# Editing a helical minibinder against a DNA repair methyltransferase

We start with a 76-residue minibinder that lays its second helix across the target, with its first and third helices touching on either side. The target is a methylated-DNA--protein-cysteine methyltransferase from Bacillaceae.

Target sequence: MKPLMLTSYNSPIGDIMIGGQDEKVFFIKFGSRDEWVEKWMSKHKIDKTVHDPSAFQQAKDELQAYFNDELSQFSFQTELLGTDFQKRVWQELINIPYGETWTYKDIAEAIKQPKAIRAVGGAINKNPISIAIPCHRVIGSDGTLTGYASGLNNKRFLLHHETKSKDWLHLTS

Starting binder: SEEERLRRRLKRLARRILRENPDGRPPSPEAQDVAAAAAVFLYRYYGGRFMEKIQAFAAMDADEVLREALEILDSQ

Structure prediction before any mutation:
């Protein structure tokens, strides 16, 4: 049985855990997630982990560049594990441009299931690859920040980080 | 400089928000937004020096973040 490779990246909003196999990232999660990882491994029938500080170096380098305002698109390899519906939602999230936001309704319409807004919200909440699958870019139709698996403070940070001078100009008005 | 202008504006906003909530009621939506902007500003301009403090903001409410951010900003 191949082990799940685990590594971490120290970001401005805390430690980020990265897990995967064969140079493909399966998940990026905020914080130490031992219980979540154990349940995830059981679900996917993986029974060993290896902690390797050198694993997924491209993903770490790209996260560092992202937080240093030097990268707007990720290119490291991923493998999405989930239902067909979840994968359709997650793949559509990738289409939201850096620095922009879409609504939950926009996602439901983009996957051609406009009545499935609540199910879309559920799939977004189960996003396995934080930041690189940009679920933080999805907001309510009234402009409110609703739901983010790692907390609204992290969502607000990521949105402000991606907004270039425009949100900074709001602060300077 | 842009850093100086943003720093002064951020300090002014943070002080006003804190002054308008002297009793420690739950932070307003504006406080939450300005706290996140403060965290981004501090990381972008002072990140190497204050990384641990900035990381701790994720666990704080917005008013506490603004108080900590003001301490850093006032020391610059």
């Amino acid at each position: 049985m191949k082990p799940l490779m685990l590594t971490s990246y120290n970001s401005p909003i805390g430690d980020i855990m990265i897990g995967g196999q064969d140079e493909k990232v399966f998940f990026i999660k905020f914080g130490s997630r031992d219980e979540w990882v154990e349940k995830w491994m059981s679900k996917h029938k993986i029974d060993k982990t290896v902690h390797d500080p050198s694993a997924f170096q491209q993903a770490k380098d790209e996260l560092q560049a992202y937080f240093n305002d030097e990268l707007s698109q990720f290119s490291f390899q991923t493998e999405l594990l989930g239902t067909d519906f979840q994968k359709r939602v997650w793949q559509e999230l990738i289409n939201i441009p850096y620095g922009e936001t879409w609504t939950y309704k926009d996602i439901a319409e983009a996957i051609k299931q406009p009545k499935a807004i609540r199910a879309v919200g559920g799939a977004i909440n189960k996003n396995p690859i934080s930041i690189a699958i940009p679920c933080h870019r999805v907001i309510g139709s009234d402009g409110t920040l609703t739901g983010y698996a790692s907390g609204l403070n992290n969502k607000r940070f990521l949105l402000h980080h991606e907004t270039k001078s425009k949100d900074w100009l709001h602060l300077t008005s | 400089s842009e850093e100086e202008r943003l720093r002064r504006r951020l300090k002014r906003l943070a002080r006003r928000i804190l002054r308008e909530n002297p009793d420690g009621r739950p932070p307003s939506p504006e406080a939450q937004d300005v706290a996140a902007a403060a965290a981004v500003f501090l990381y972008r301009y002072y990140g190497g020096r204050f990384m641990e403090k900035i990381q701790a903001f994720a666990a704080m409410d917005a008013d506490e973040v603004l108080r900590e951010a003001l301490e850093i900003l006032d020391s610059q």

Every structure here is computed, and every outcome comes from comparing modelled interfaces rather than from measurement.

Along binder helix 2, Q32 and A36 meet target R156, while V40 nestles among target F157, H160, H161 and W168. Binder helix 1 rests near target W168 and T172. From helix 3, binder Q55 reaches target N10 and the loop that follows it. This is our first working design, meaning the best so far, to which each new set of edits is applied.

## Y43F/F57Y

Relative to the working design, Y43F/F57Y is predicted to make a far poorer binder. Binder Y43 lies against target P12 and F67 and hydrogen-bonds to target N68, whereas binder F57 only grazes target N153. Phenylalanine at 43 keeps the ring but drops the hydroxyl, which may cost that bond. The variant cannot be placed reliably on the target, though, and either edit could be responsible.

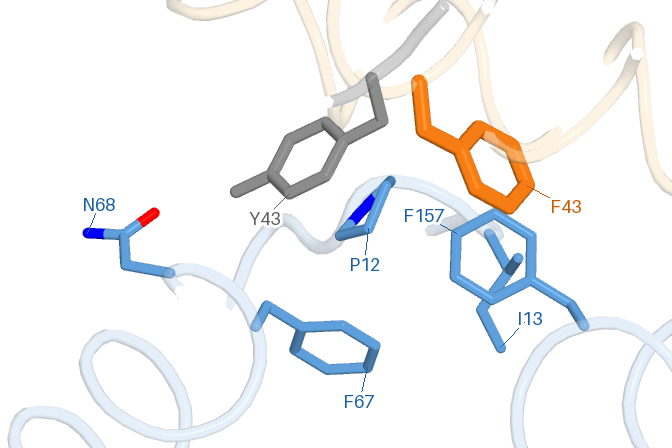
Y43F laid onto the earlier pose, with the old side chain gray, the new one orange, and target residues including P12, F67 and N68 blue. Here and below, any dashes link polar atoms that lie close in one sampled model; only those that persist from model to model count as bonds in the text.

## R5Y/L13Q

R5Y/L13Q makes predicted binding much weaker. Both positions are in binder helix 1, where R5 touches target T172 and L13 has no lasting contact. No dependable binding arrangement emerges. A polar glutamine at 13 might disturb the binder's own packing, but the contacts alone do not explain the loss.

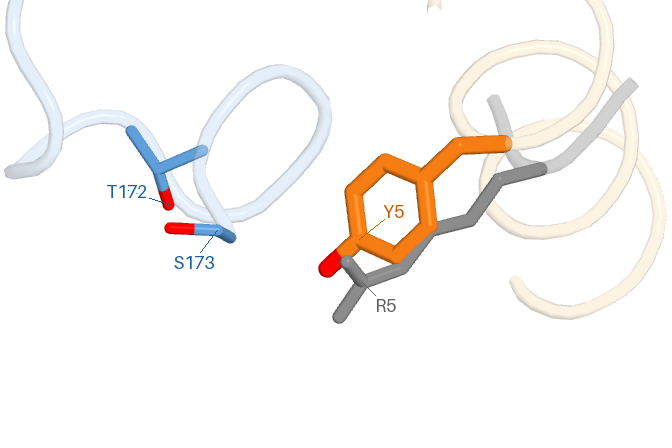
R5Y beside target T172 and S173.

## L6V/P29E

The L6V/P29E variant is expected to bind more tightly than the working design. In binder helix 1, the shorter V6 keeps target W168 and lets go of T172. In helix 2, P29 has no steady partner, but its replacement forms a salt bridge with target R156.

Elsewhere, binder D33 also pairs with target R156, binder R44 pairs with target D69, and binder V40 reaches target K164, while binder Q55 leaves target G14. Better charge matching plausibly helps, although the two edits are not separated. We carry both forward.

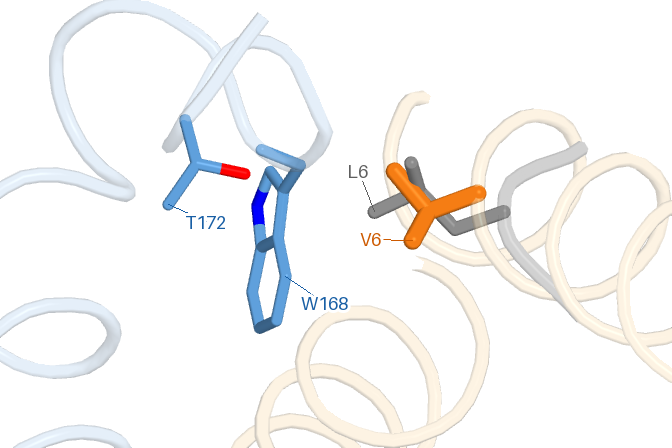
L6V with target W168 and T172.

## E2I/A36V

Against our updated working design, E2I/A36V gives a much poorer binder in the prediction, with no trustworthy placement. Binder E2 touches and hydrogen-bonds to target W168, a bond that isoleucine's side chain cannot make. Binder A36 sits against target R156 and H160, where a branched valine may be too bulky.

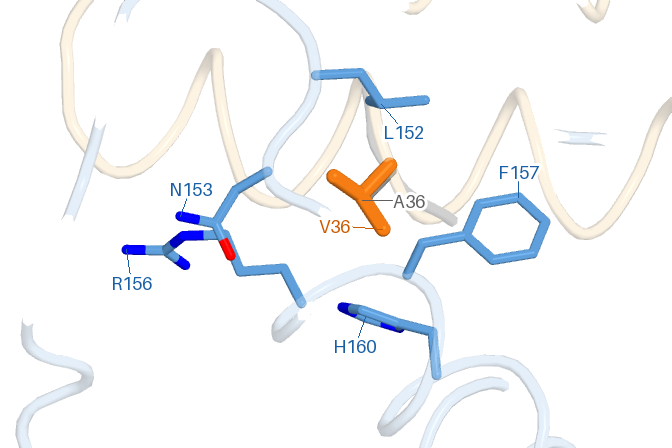
A36V among target residues including R156, F157 and H160.

## A36G/Q55K

A36G/Q55K weakens computed binding. Without its methyl group, binder position 36 loses target R156 and only brushes H160. Binder K55 keeps the hydrogen bond to target N10, touches G14 and gains a salt bridge with D15, but loses the bond to the S11 backbone. Binder Y43 also picks up target F157. These gains apparently fail to cover the losses, and glycine may loosen helix 2 as well.

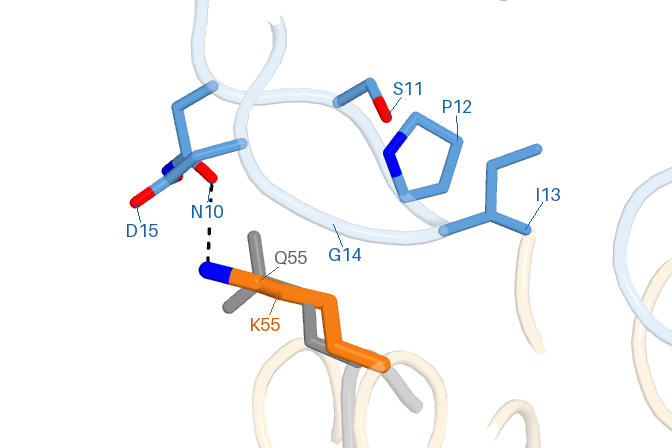
Q55K alongside the target stretch from N10 to D15.

## V40L/R44S

The V40L/R44S variant is modelled as binding far less tightly than the working design, and its position is uncertain. Binder V40 fits among target F157, H160, H161, K164 and W168, so leucine may overfill that space. Binder R44, despite lying near the like charge of target K164, pairs with target D69 and leans on W168. Serine has neither its charge nor its reach.

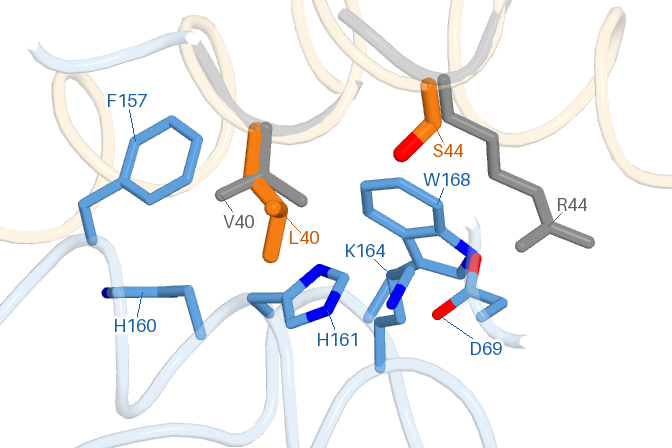
V40L/R44S superimposed on the earlier pose, with target D69, F157, H160, H161, K164 and W168.

## V6W/R44D

Compared with the working design, V6W/R44D makes a far poorer predicted binder. Tryptophan adds considerable bulk where binder V6 meets target W168, and aspartate at 44 puts a negative charge near target D69. Crowding and repulsion are both plausible, but there is no reliable complex in which to check them.

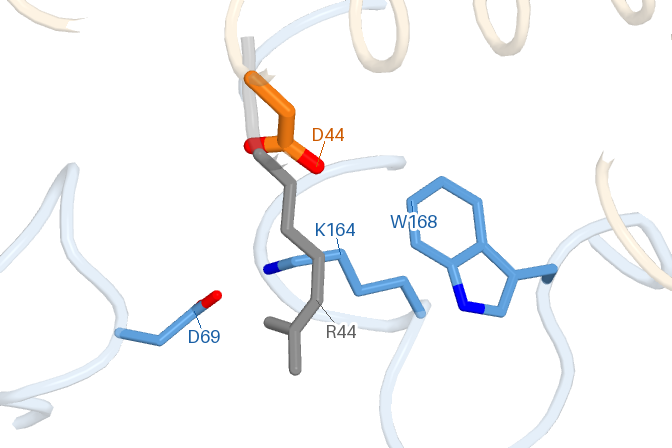
R44D laid onto the earlier pose, near target D69, K164 and W168.

## E2L/R44E

E2L/R44E makes modelled binding much weaker, again without a clear placement. Leucine gives up the polar group through which binder E2 can bond to target W168. Glutamate at 44 reaches further than aspartate but still cannot pair with target D69. These repeated losses suggest that arginine suits position 44, though each comes with a second edit.

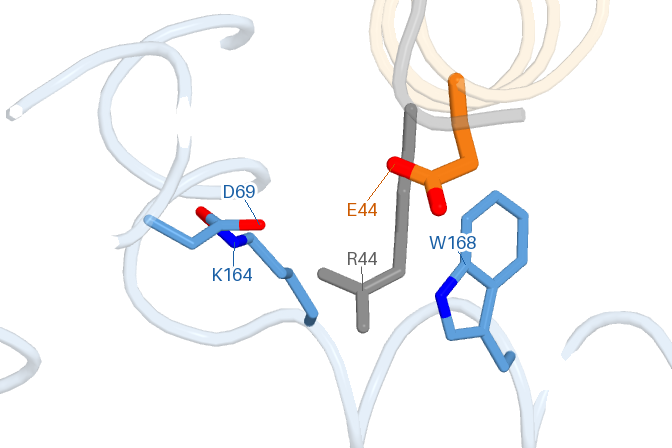
R44E with target D69, K164 and W168.

## Y43M/Q55S

The Y43M/Q55S variant is predicted to bind much less tightly than the working design. Methionine lacks the ring and hydroxyl that binder Y43 offers target P12, F67 and N68. Serine at 55 is probably too short to bridge target N10 and S11. The new contacts cannot be read with confidence, but both edits may weaken the hold around target P12.

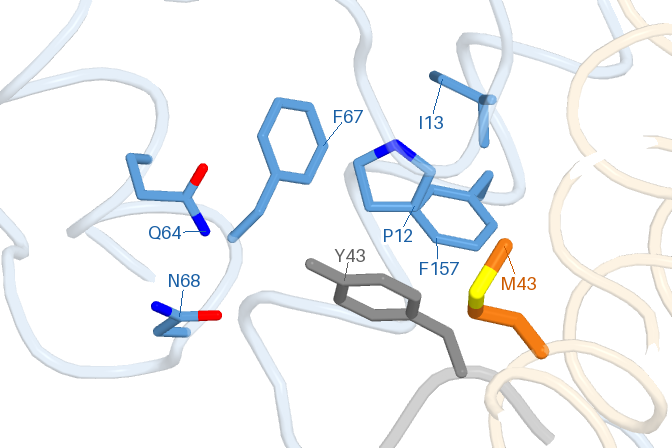
Y43M among target residues including P12, F67 and N68.

## E29P/Q55R

Relative to the working design, E29P/Q55R is expected to make a far poorer binder. Restoring proline removes the salt bridge to target R156. Binder R55 keeps target N10 and P12 but loses the S11 backbone bond, and binder A36 slips off target H160. The loss may therefore come from both helices 2 and 3.

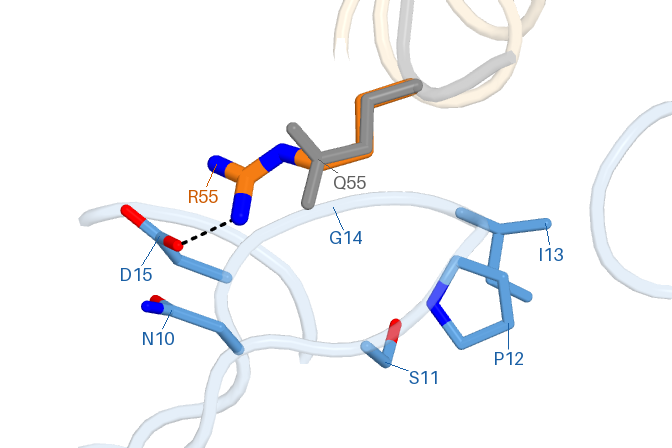
Q55R beside target N10 through D15.

## E29M/V40I

E29M/V40I sharply weakens predicted binding and leaves the binder's placement unresolved. Neutral methionine cannot form a salt bridge with target R156. Isoleucine adds just one carbon at binder position 40, yet this design fares as the one carrying leucine does. That fits a snug site, although the lost charge could also account for it.

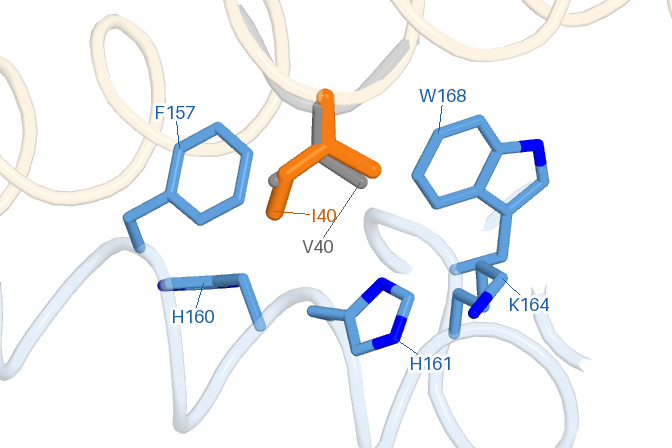
V40I surrounded by target F157, H160, H161, K164 and W168.

## Q32A/A58Q

The Q32A/A58Q variant is computed to bind more tightly than the working design. Binder A32 still touches target R156 with its much smaller side chain. In helix 3, binder Q58 keeps its backbone hydrogen bond to target N153 and now reaches target I13, while binder Q55 gains target I13 and G14. Fuller packing along this target loop is a likely contributor. Both edits join the working design.

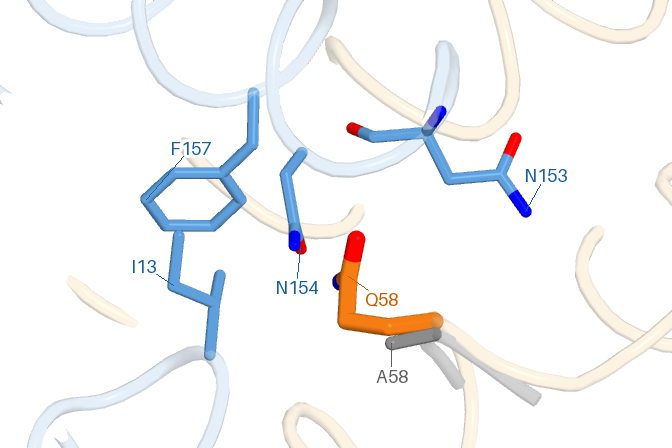
A58Q with target I13, N153, N154 and F157.

## E29P/A32Q

Against this new working design, E29P/A32Q yields a poorer predicted binder. Both binder positions return to their starting residues: Q32 hydrogen-bonds to target R156, while P29 loses the salt bridge to it. A neutral hydrogen bond from 32 seems not to replace a charge pair from 29.

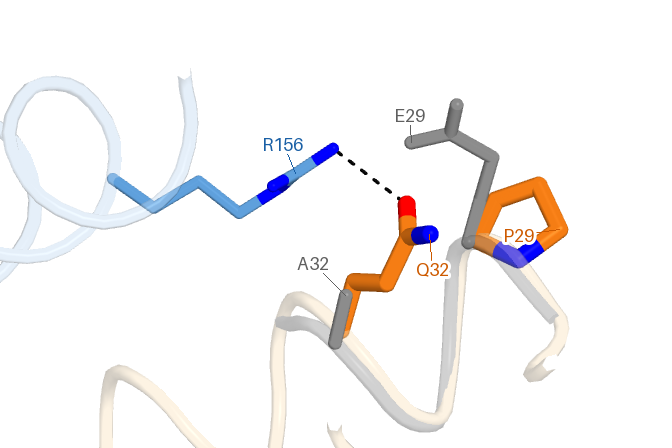
E29P/A32Q around target R156.

## R5M/A32E

R5M/A32E makes computed binding far weaker. Binder position 5 now has no steady contact as either arginine or methionine. Binder E32 touches target R156 without forming a salt bridge, and binder Q55 loses target I13. Another acid beside binder E29 and D33 may be unfavorable, but these modest contact changes do not explain so large a drop.

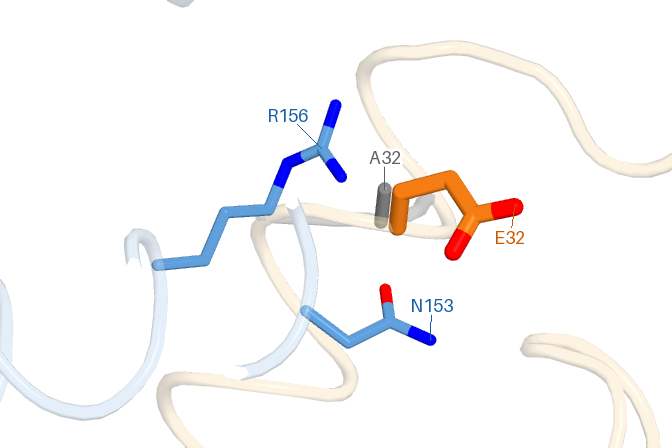
A32E near target N153 and R156.

## Q55R/Q58L

The Q55R/Q58L variant is expected to bind less tightly than the working design. Binder R55 keeps the hydrogen bonds to target N10 and S11 and adds a salt bridge with D15, but loses P12. Binder L58 adds packing against target N153 and F157, while binder V40 loses target K164. As with lysine at 55, reaching target D15 does not bring a better design, perhaps because the fit suffers elsewhere.

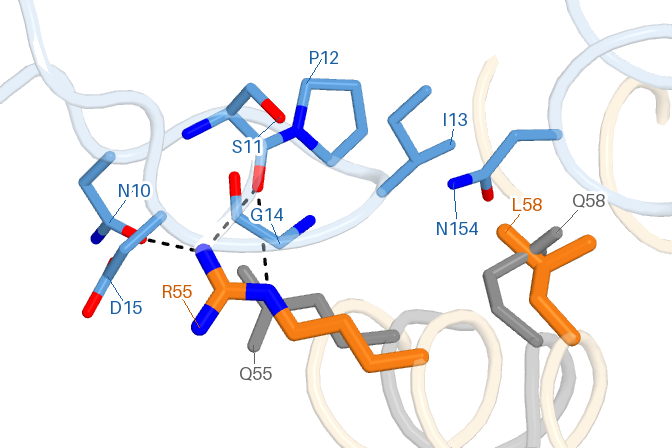
Q55R/Q58L with target N10 through D15 and N154.

## L6V/P29E/Q32A/A58Q together

The best design overall carries L6V/P29E/Q32A/A58Q. It is predicted to bind far better than the starting design, and its interface is modelled with confidence.

Final binder: SEEERVRRRLKRLARRILRENPDGRPPSEEAADVAAAAAVFLYRYYGGRFMEKIQAFQAMDADEVLREALEILDSQ

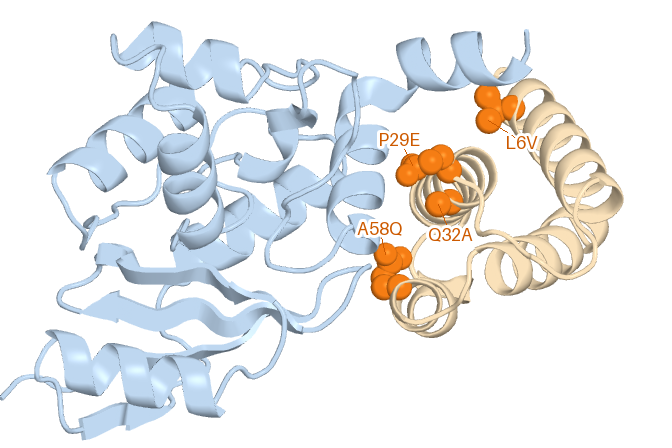
The whole final complex, with the target pale blue, the binder pale orange, and the side chains changed by L6V/P29E/Q32A/A58Q as orange spheres.

So what does this target want? Along binder helix 2, the predictions favor glutamate at 29 to pair with target R156, small alanines at 32 and 36, and valine at 40 against target F157, H160 and H161. They favor tyrosine at 43, which offers a ring to target P12 and F67 and a hydrogen bond to N68. Arginine at 44 joins binder E2, V6, F41 and Y45 around target W168, although its salt bridge to target D69 is absent from the final model. On helix 3, they favor neutral glutamines at 55 and 58 along the target's N10 to G14 stretch.

Because the edits come in pairs, each single-position preference remains an inference. With that caution, the predictions favor avoiding a lost charge at binder position 29, a change of size at 36, extra bulk at 40, acids at 32 or 44, a missing hydroxyl at 43, and short or positively charged replacements at 55.